Mutating a minibinder against a bacterial DUF721 domain

The binder covers a largely helical surface near the N-terminus of its target, a bacterial DUF721 domain-containing protein. Leucine, isoleucine and valine side chains lie there among charged ones. The binder has 87 residues and meets this surface with its first two helices.

Target sequence: MEPIAEIIRRVLSRKGLEKGIKEAEVLGKWPQIAGTVLANHAEAVAIEKGILFLRVMDSAWRNELSLLSEELIKKINDDFGEKRVNRIHLI

Starting binder sequence: DLREIYFALYKALNFAEDLNEILEEDEEDPELIELMEAFEKLVLEFIDFVEKNGDNEEELKKAPKKFYKELKKYEKKFKRIEKKLKQ

In silico complex, binder last:
Amino acid sequence: MEPIAEIIRRVLSRKGLEKGIKEAEVLGKWPQIAGTVLANHAEAVAIEKGILFLRVMDSAWRNELSLLSEELIKKINDDFGEKRVNRIHLI
Amino acid sequence: DLREIYFALYKALNFAEDLNEILEEDEEDPELIELMEAFEKLVLEFIDFVEKNGDNEEELKKAPKKFYKELKKYEKKFKRIEKKLKQ
Repeated sequence: MEPIAEIIRRVLSRKGLEKGIKEAEVLGKWPQIAGTVLANHAEAVAIEKGILFLRVMDSAWRNELSLLSEELIKKINDDFGEKRVNRIHLI
Repeated sequence: DLREIYFALYKALNFAEDLNEILEEDEEDPELIELMEAFEKLVLEFIDFVEKNGDNEEELKKAPKKFYKELKKYEKKFKRIEKKLKQ
């Protein structure tokens, strides 16, 4: 019996839904990947063309998140095992 | 807005991976096979609904809530089966 996740993913790819689901995966896993502290201060709101948009809850964290951008991108992509994000944009 | 649809499908794929993991350990349990078949049907019907109703914004807003309700039932069944198999 073929694994059910593979059957579902094949149907989603054929229907053109896979890209949107991959974006939802990044947004949904953000709190887990970022950790509780960062997730309380930055909300992942959208991905467009590989750019992750984070809404920063306070200005003190804006500078810190800017400095961590490359590290966060690597952490996200390592968790997925493929390149999902290439840039972070703070809003 | 398709974002809620995408999140619903993301949650379904997470559950599908959980099912795959336990099937590697006990692929012949009849309750697990029945659950898998019912879940597959639920997901494929949801995908078909989304495709057919792509222009009906009102129906697409309601569909994720109904889907989550059904998925929760299957998650409960899964937890019962998992507990049985690990004893």

Nothing here was tested at the bench: the structures and all changes in binding are computed predictions. Each round mutates the best design so far, initially the starting binder, and is compared with it. Mutations always refer to binder residues.

Round 1. What happens when Tyr6Ala, Leu9Phe, Ala16Thr and Asn20Gln are made together in the first helix? Tyr6 lies against the target's Leu17, Gly20 and Ile21, and Leu9 against its Leu12 and Ile21. Ala16 touches target Ala5, while Asn20 meets target Pro3 and hydrogen-bonds to the backbone of Ile4. Predicted affinity is far lower, and the mutations are dropped. No reliable bound structure emerges. Losing a ring at position 6 could leave a gap, and adding one at 9 could cause crowding, but the effects cannot be separated.

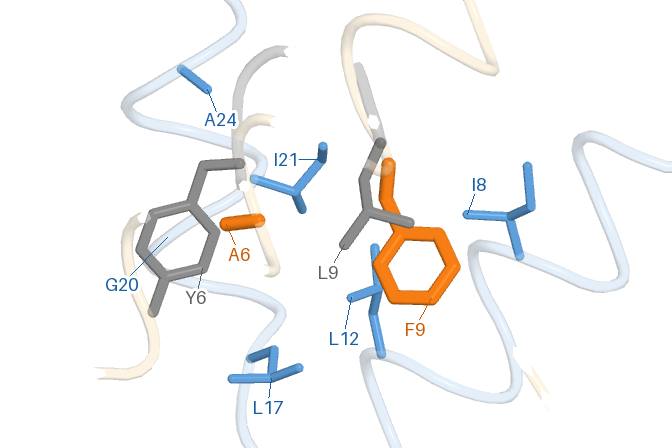
Tyr6Ala and Leu9Phe near target Leu12, Leu17, Gly20 and Ile21, with old side chains in gray, new ones in orange and target residues in blue. In every panel, a dashed line is a polar contact in that particular model; the text goes by what most predictions agree on, which may be fewer bonds.

Round 2. How does the binder fare with Phe7Leu, Leu9Trp, Ala16Tyr and Glu51Tyr? Phe7 rests on the target's Ala24 and Leu27, Leu9 on its Leu12 and Ile21, and Ala16 on its Ala5. In the second helix, Glu51 forms a salt bridge with target Lys15. The set gives a much lower predicted affinity and is discarded. The binder cannot be placed with confidence, perhaps because large rings do not fit where the smaller Leu9 and Ala16 sat.

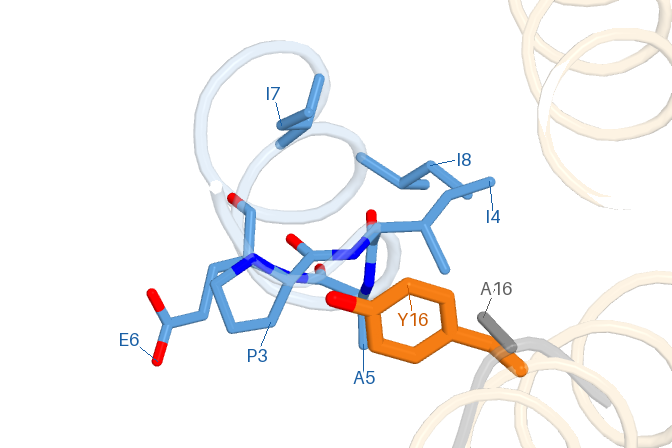
Ala16Tyr, laid onto the earlier design's pose, beside target Pro3 through Ile8.

Round 3. What about just Leu9Phe and Asn20Met? Leu9 contacts the target's Leu12 and Ile21, and Asn20 contacts its Pro3 and the Ile4 backbone. Again predicted affinity is far lower, so the starting design stays. The complex is too uncertain to read contacts from. An aromatic residue at position 9 is common to every round so far, which makes it a suspect, though methionine also gives up the side-chain hydrogen bond at 20.

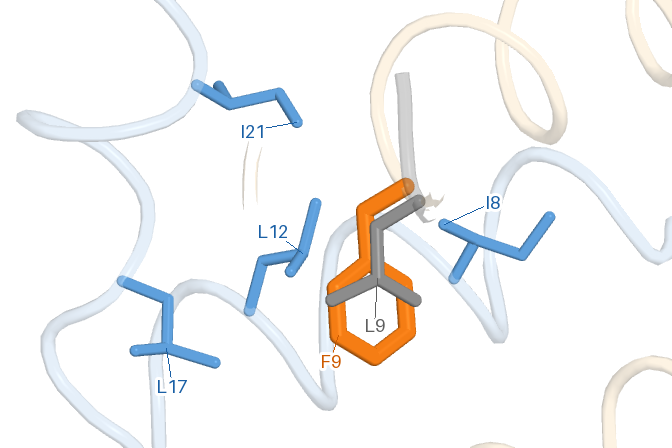
Leu9Phe with target Ile8, Leu12, Leu17 and Ile21.

Round 4. Do Arg3Ile and Glu17Asp change anything? Arg3 only grazes the target's strand residues Val45 and Ala46, and Glu17 lies against its Ala5. Predicted affinity is lower with this pair, which is not kept. Ile3 brushes target Leu27, and Asp17 trades the Ala5 contact for a salt bridge with target Arg9. These contacts do not explain the decline, although aspartate generally suits a helix less well than glutamate.

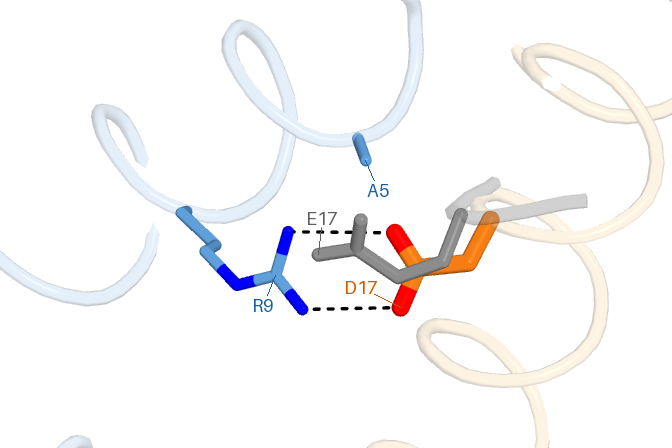
Glu17Asp with target Ala5 and Arg9.

Round 5. Where do Leu9Ile, Asn20Ser, Met36His and Glu51Phe lead? The original residues touch, respectively, the target's Leu12 and Ile21, its Pro3 and Ile4, its Met1, and its Lys15. Predicted affinity is about the same, and the starting design remains the best so far. Ile9 keeps the leucine's contacts, Ser20 hardly reaches the target, and His36 touches target Met1 and Ile4. Phe51 lies against target Lys15, whose salt bridge passes to binder Asp48. Gains and losses may cancel, but a nonaromatic side chain of leucine's size appears tolerable at position 9.

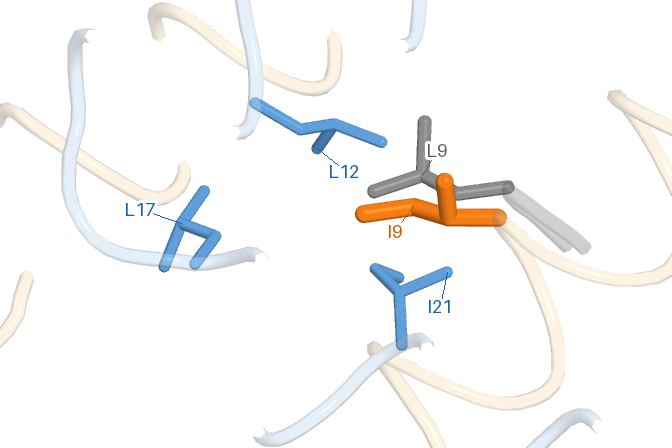
Leu9Ile with target Leu12, Leu17 and Ile21.

Round 6. What is the effect of Tyr6Phe with Glu40Leu? Tyr6 covers the target's Leu17, Gly20 and Ile21, while Glu40, in the second helix, sits against its Ile4. Predicted affinity is higher, and this becomes the best design so far. Phe6 keeps the same partners without the hydroxyl group, and Leu40 reaches target Ile4, Ile7 and Ile8. Replacing a charge with a hydrocarbon chain among these isoleucines is a plausible source of the gain, though neither mutation is tried alone.

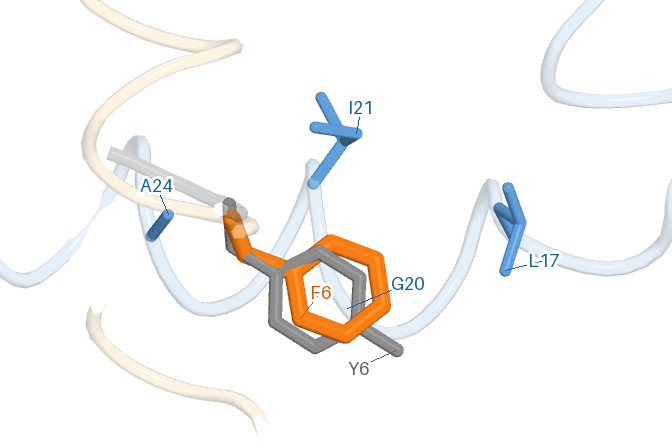
Tyr6Phe with target Leu17, Gly20, Ile21 and Ala24.

Round 7. How does Asn20Phe do by itself? In the current design, Asn20 touches only the target's Pro3. There is little change in predicted affinity, so asparagine stays. The ring spreads over target Met1, Glu2 and Pro3. This end of the target is probably exposed enough to accept bulk without rewarding it.

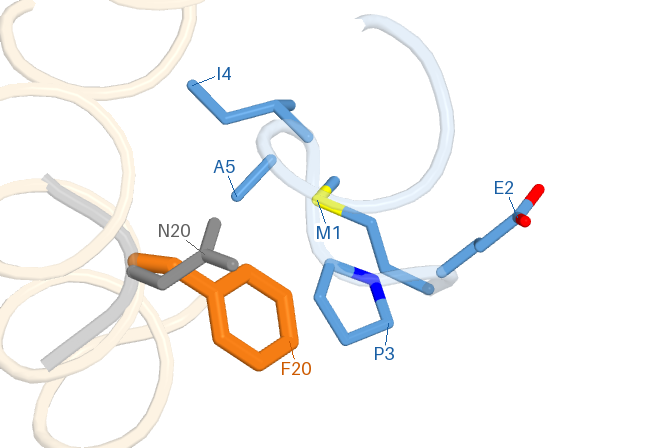
Asn20Phe beside target Met1 through Ala5.

Round 8. What follows from Ala16Trp and Glu51Leu? Ala16 now rests on the target's Ile4 and Ala5, and Glu51 still pairs with its Lys15. The variant has a far lower predicted affinity and is set aside. It yields no trustworthy bound arrangement. Since Glu51 was replaced in round 5 with little net effect, the likelier cause is tryptophan crowding a space that fits alanine.

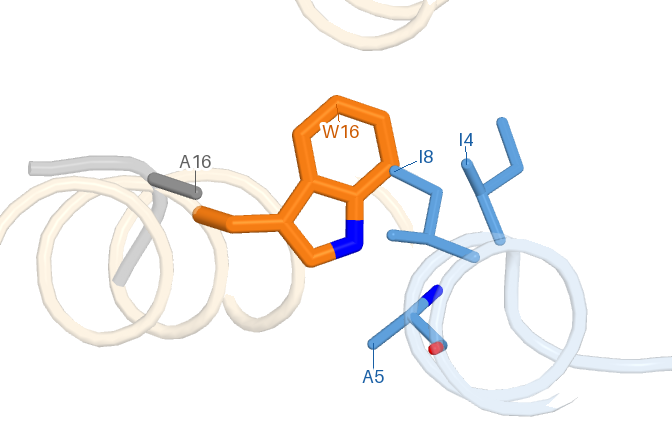
Ala16Trp with target Ile4, Ala5 and Ile8.

Round 9. What does Asn20Asp do, given that Asn20 contacts just the target's Pro3? This single mutation gives higher predicted affinity and is carried forward. Asp20 lies against target Pro3 and Ile4 and hydrogen-bonds to the backbone of Ile4 and Ala5. Backbone NH groups at the start of a helix lack partners within it, so a short, negatively charged side chain probably caps this target helix well. Elsewhere, binder Glu17 gains a salt bridge with target Arg9, and binder Leu23 reaches target Met1.

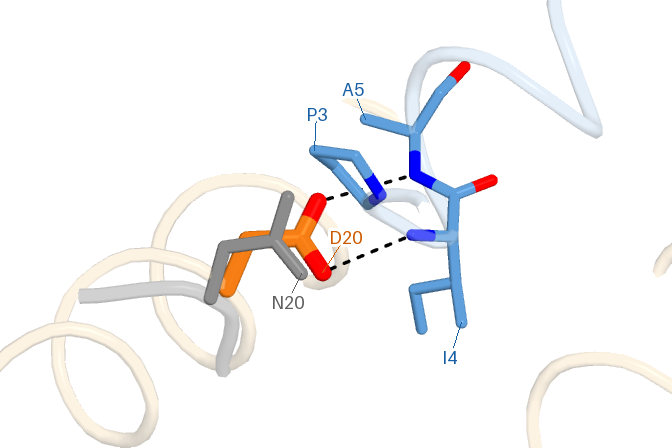
Asn20Asp with target Pro3, Ile4 and Ala5.

Round 10. How do Phe7Met and Glu37Lys compare? Phe7 by now only skims the target's Ala24, and Glu37 has no lasting contact with the target. Predicted affinity is higher, and both mutations join the best design so far. Met7 settles against target Ala24, Lys37 lightly touches target Met1, and binder Leu13 picks up target Ile21. Flexible methionine may fit this spot better than a rigid ring, but the charge reversal at 37 could also contribute.

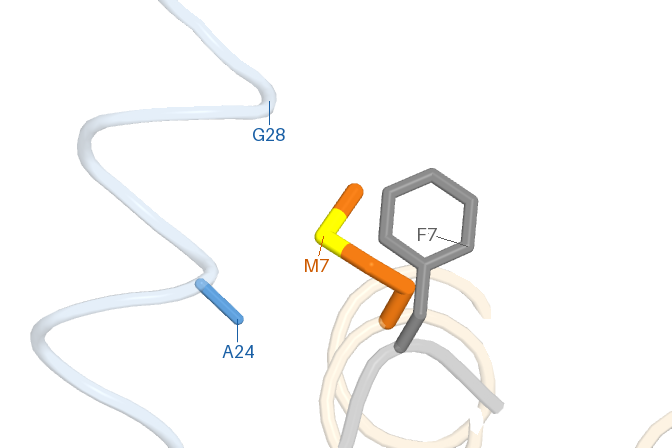
Phe7Met with target Ala24 and Gly28.

Round 11. What comes of Phe6Thr, Leu9Tyr, Asp48Trp and Glu51Val? Phe6 covers the target's Leu17, Gly20 and Ile21, and Leu9 grazes its Leu12 and Ile21. Asp48 brushes target Lys15, with which Glu51 forms a salt bridge. Together they leave predicted affinity far lower, and none is retained. No dependable complex is modelled. The set shrinks position 6, puts a ring at 9 and removes both acids near target Lys15, any of which might be responsible.

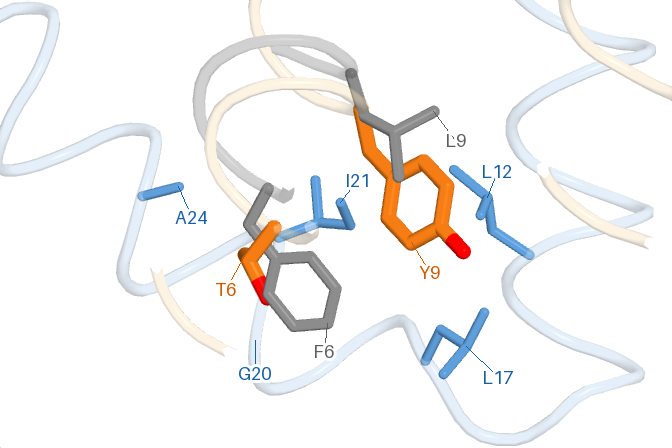
Phe6Thr and Leu9Tyr with target Leu12, Leu17, Gly20, Ile21 and Ala24.

Round 12. What results from Leu35Phe, Glu51Ala, Glu57Pro and Pro64Leu? Only Glu51 has a steady target partner, Lys15; Leu35 is in the second helix and the other two are in the third. The new design has higher predicted affinity, so all four are kept. Ala51 still touches target Lys15, binder Asp48 takes over the salt bridge, and binder Leu44 gains target Ile8. Phe35, Pro57 and Leu64 make no steady target contact. They might help through the binder's own fold, but the contacts leave the cause open.

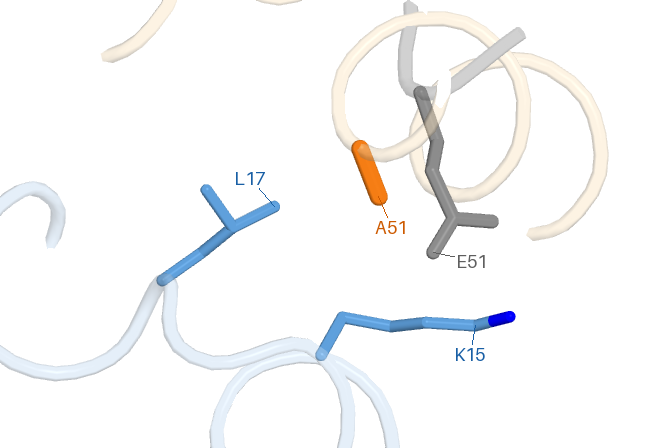
Glu51Ala with target Lys15 and Leu17.

Round 13. Does Leu44Ile matter, when Leu44 sits against the target's Ile8 and Val11? Predicted affinity stays about level, and leucine is retained. Ile44 touches only target Val11, which binder Ile47 now reaches too. The isomer seems to redistribute the hydrophobic packing with little net effect.

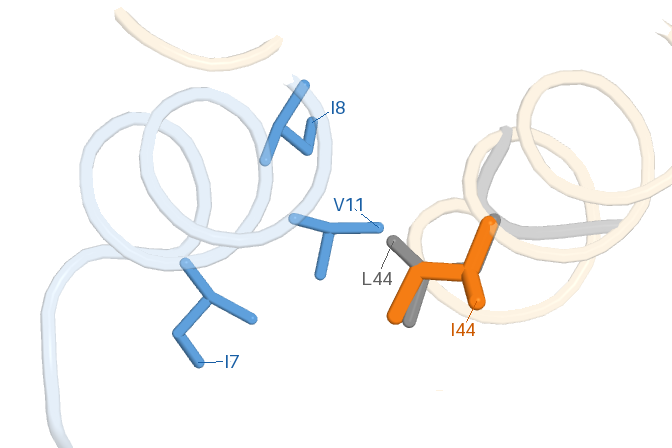
Leu44Ile with target Ile7, Ile8 and Val11.

Round 14. What happens with Phe6Ser alone, at the ring that lies over the target's Leu17, Gly20 and Ile21? Predicted affinity is lower, so Phe6 stays. Serine reaches only target Gly20. Glycine has no side chain and leaves a hollow that a ring can fill while touching the hydrophobic neighbours, which likely explains the loss. The alanine and threonine variants of rounds 1 and 11 fit this reading.

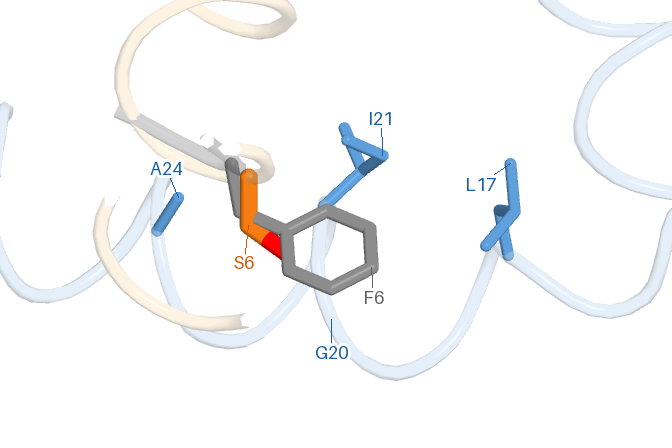
Phe6Ser with target Leu17, Gly20, Ile21 and Ala24.

Round 15. How does the design respond to Tyr10Lys and Leu40Tyr? Tyr10 lies on the target's Glu25 and Gly28, and Leu40 on its Ile4, Ile7 and Ile8. The pair brings much lower predicted affinity and is not adopted. Lys10 touches target Ile21 and forms a salt bridge with Glu25, but it leaves Gly28 and comes near the target's positively charged Arg9. Tyr40 keeps only target Ile7. Charge repulsion and poorer packing may both be at work.

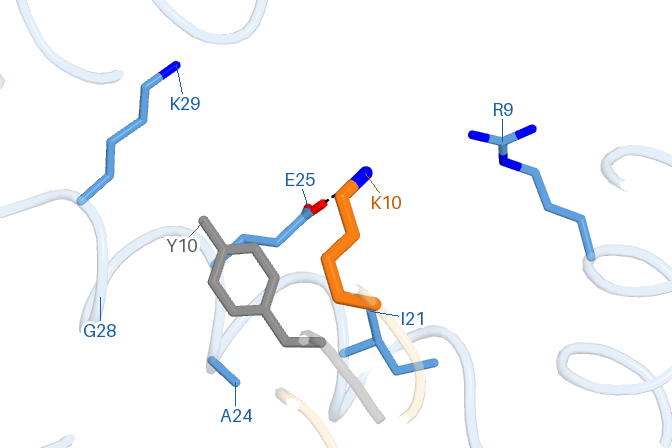
Tyr10Lys with target Arg9, Ile21, Glu25 and Gly28.

Round 16. What about Arg3Tyr with Leu40Phe? Arg3 now rests on the target's Leu27, and Leu40 on its Ile4, Ile7 and Ile8. Predicted affinity is far lower, leaving the best design so far unchanged. Both rings keep the old partners, yet binder Ala16, Leu23 and Leu44 lose target Ile4, Met1 and Ile8, respectively. The last two losses also accompanied Tyr40, suggesting that a ring at 40 displaces its neighbours, though Tyr3 may share the blame.

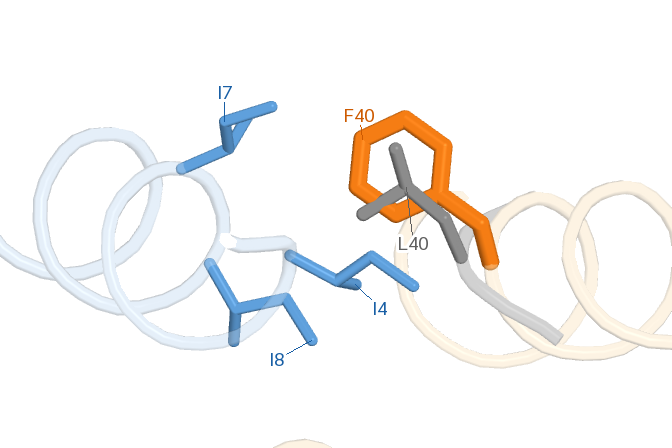
Leu40Phe with target Ile4, Ile7 and Ile8.

The best design overall comes from round 12 and carries Tyr6Phe, Phe7Met, Asn20Asp, Leu35Phe, Glu37Lys, Glu40Leu, Glu51Ala, Glu57Pro and Pro64Leu. Its predicted affinity is far higher than the starting binder's, and its interface is modelled with confidence.

Final binder sequence: DLREIFMALYKALNFAEDLDEILEEDEEDPELIEFMKAFLKLVLEFIDFVAKNGDNPEELKKALKKFYKELKKYEKKFKRIEKKLKQ

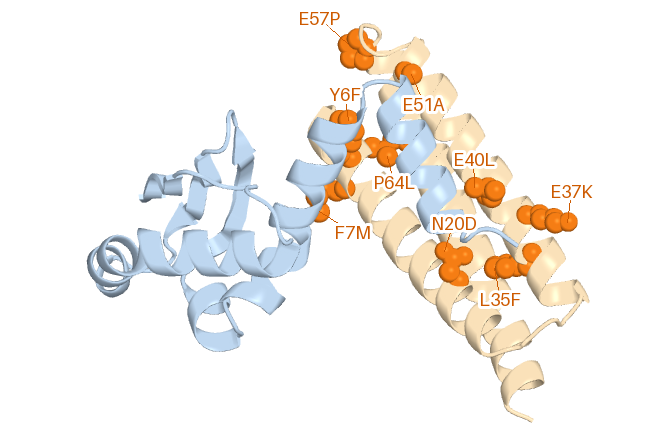
The whole final complex, with the target in pale blue, the binder in pale orange and side chains that differ from the start as orange spheres.

For this target, the predictions favor a hydrophobic interface of closely fitting side chains. In the binder's first helix, that means phenylalanine at 6 over target Leu17, Gly20 and Ile21, with Met7 on target Ala24, Tyr10 on target Glu25 and Gly28, and Leu13 on target Ala5, Ile8 and Arg9. In the second, Leu40, Val43, Leu44 and Ile47 cover the target's Ile4, Ile7, Ile8, Val11 and Leu12, and isoleucine serves about as well at 44.

Among polar contacts, the predictions most clearly favor aspartate at binder position 20, facing the backbone of target Ile4 and Ala5. Binder Glu17 and Asp48 pair with target Arg9 and Lys15, and position 51 can be as small as alanine. The predictions weigh against a small side chain at binder position 6. They also discourage rings at 9 and 40, anything larger than alanine at 16, and lysine at 10, although those warnings rest on mutations made in combination.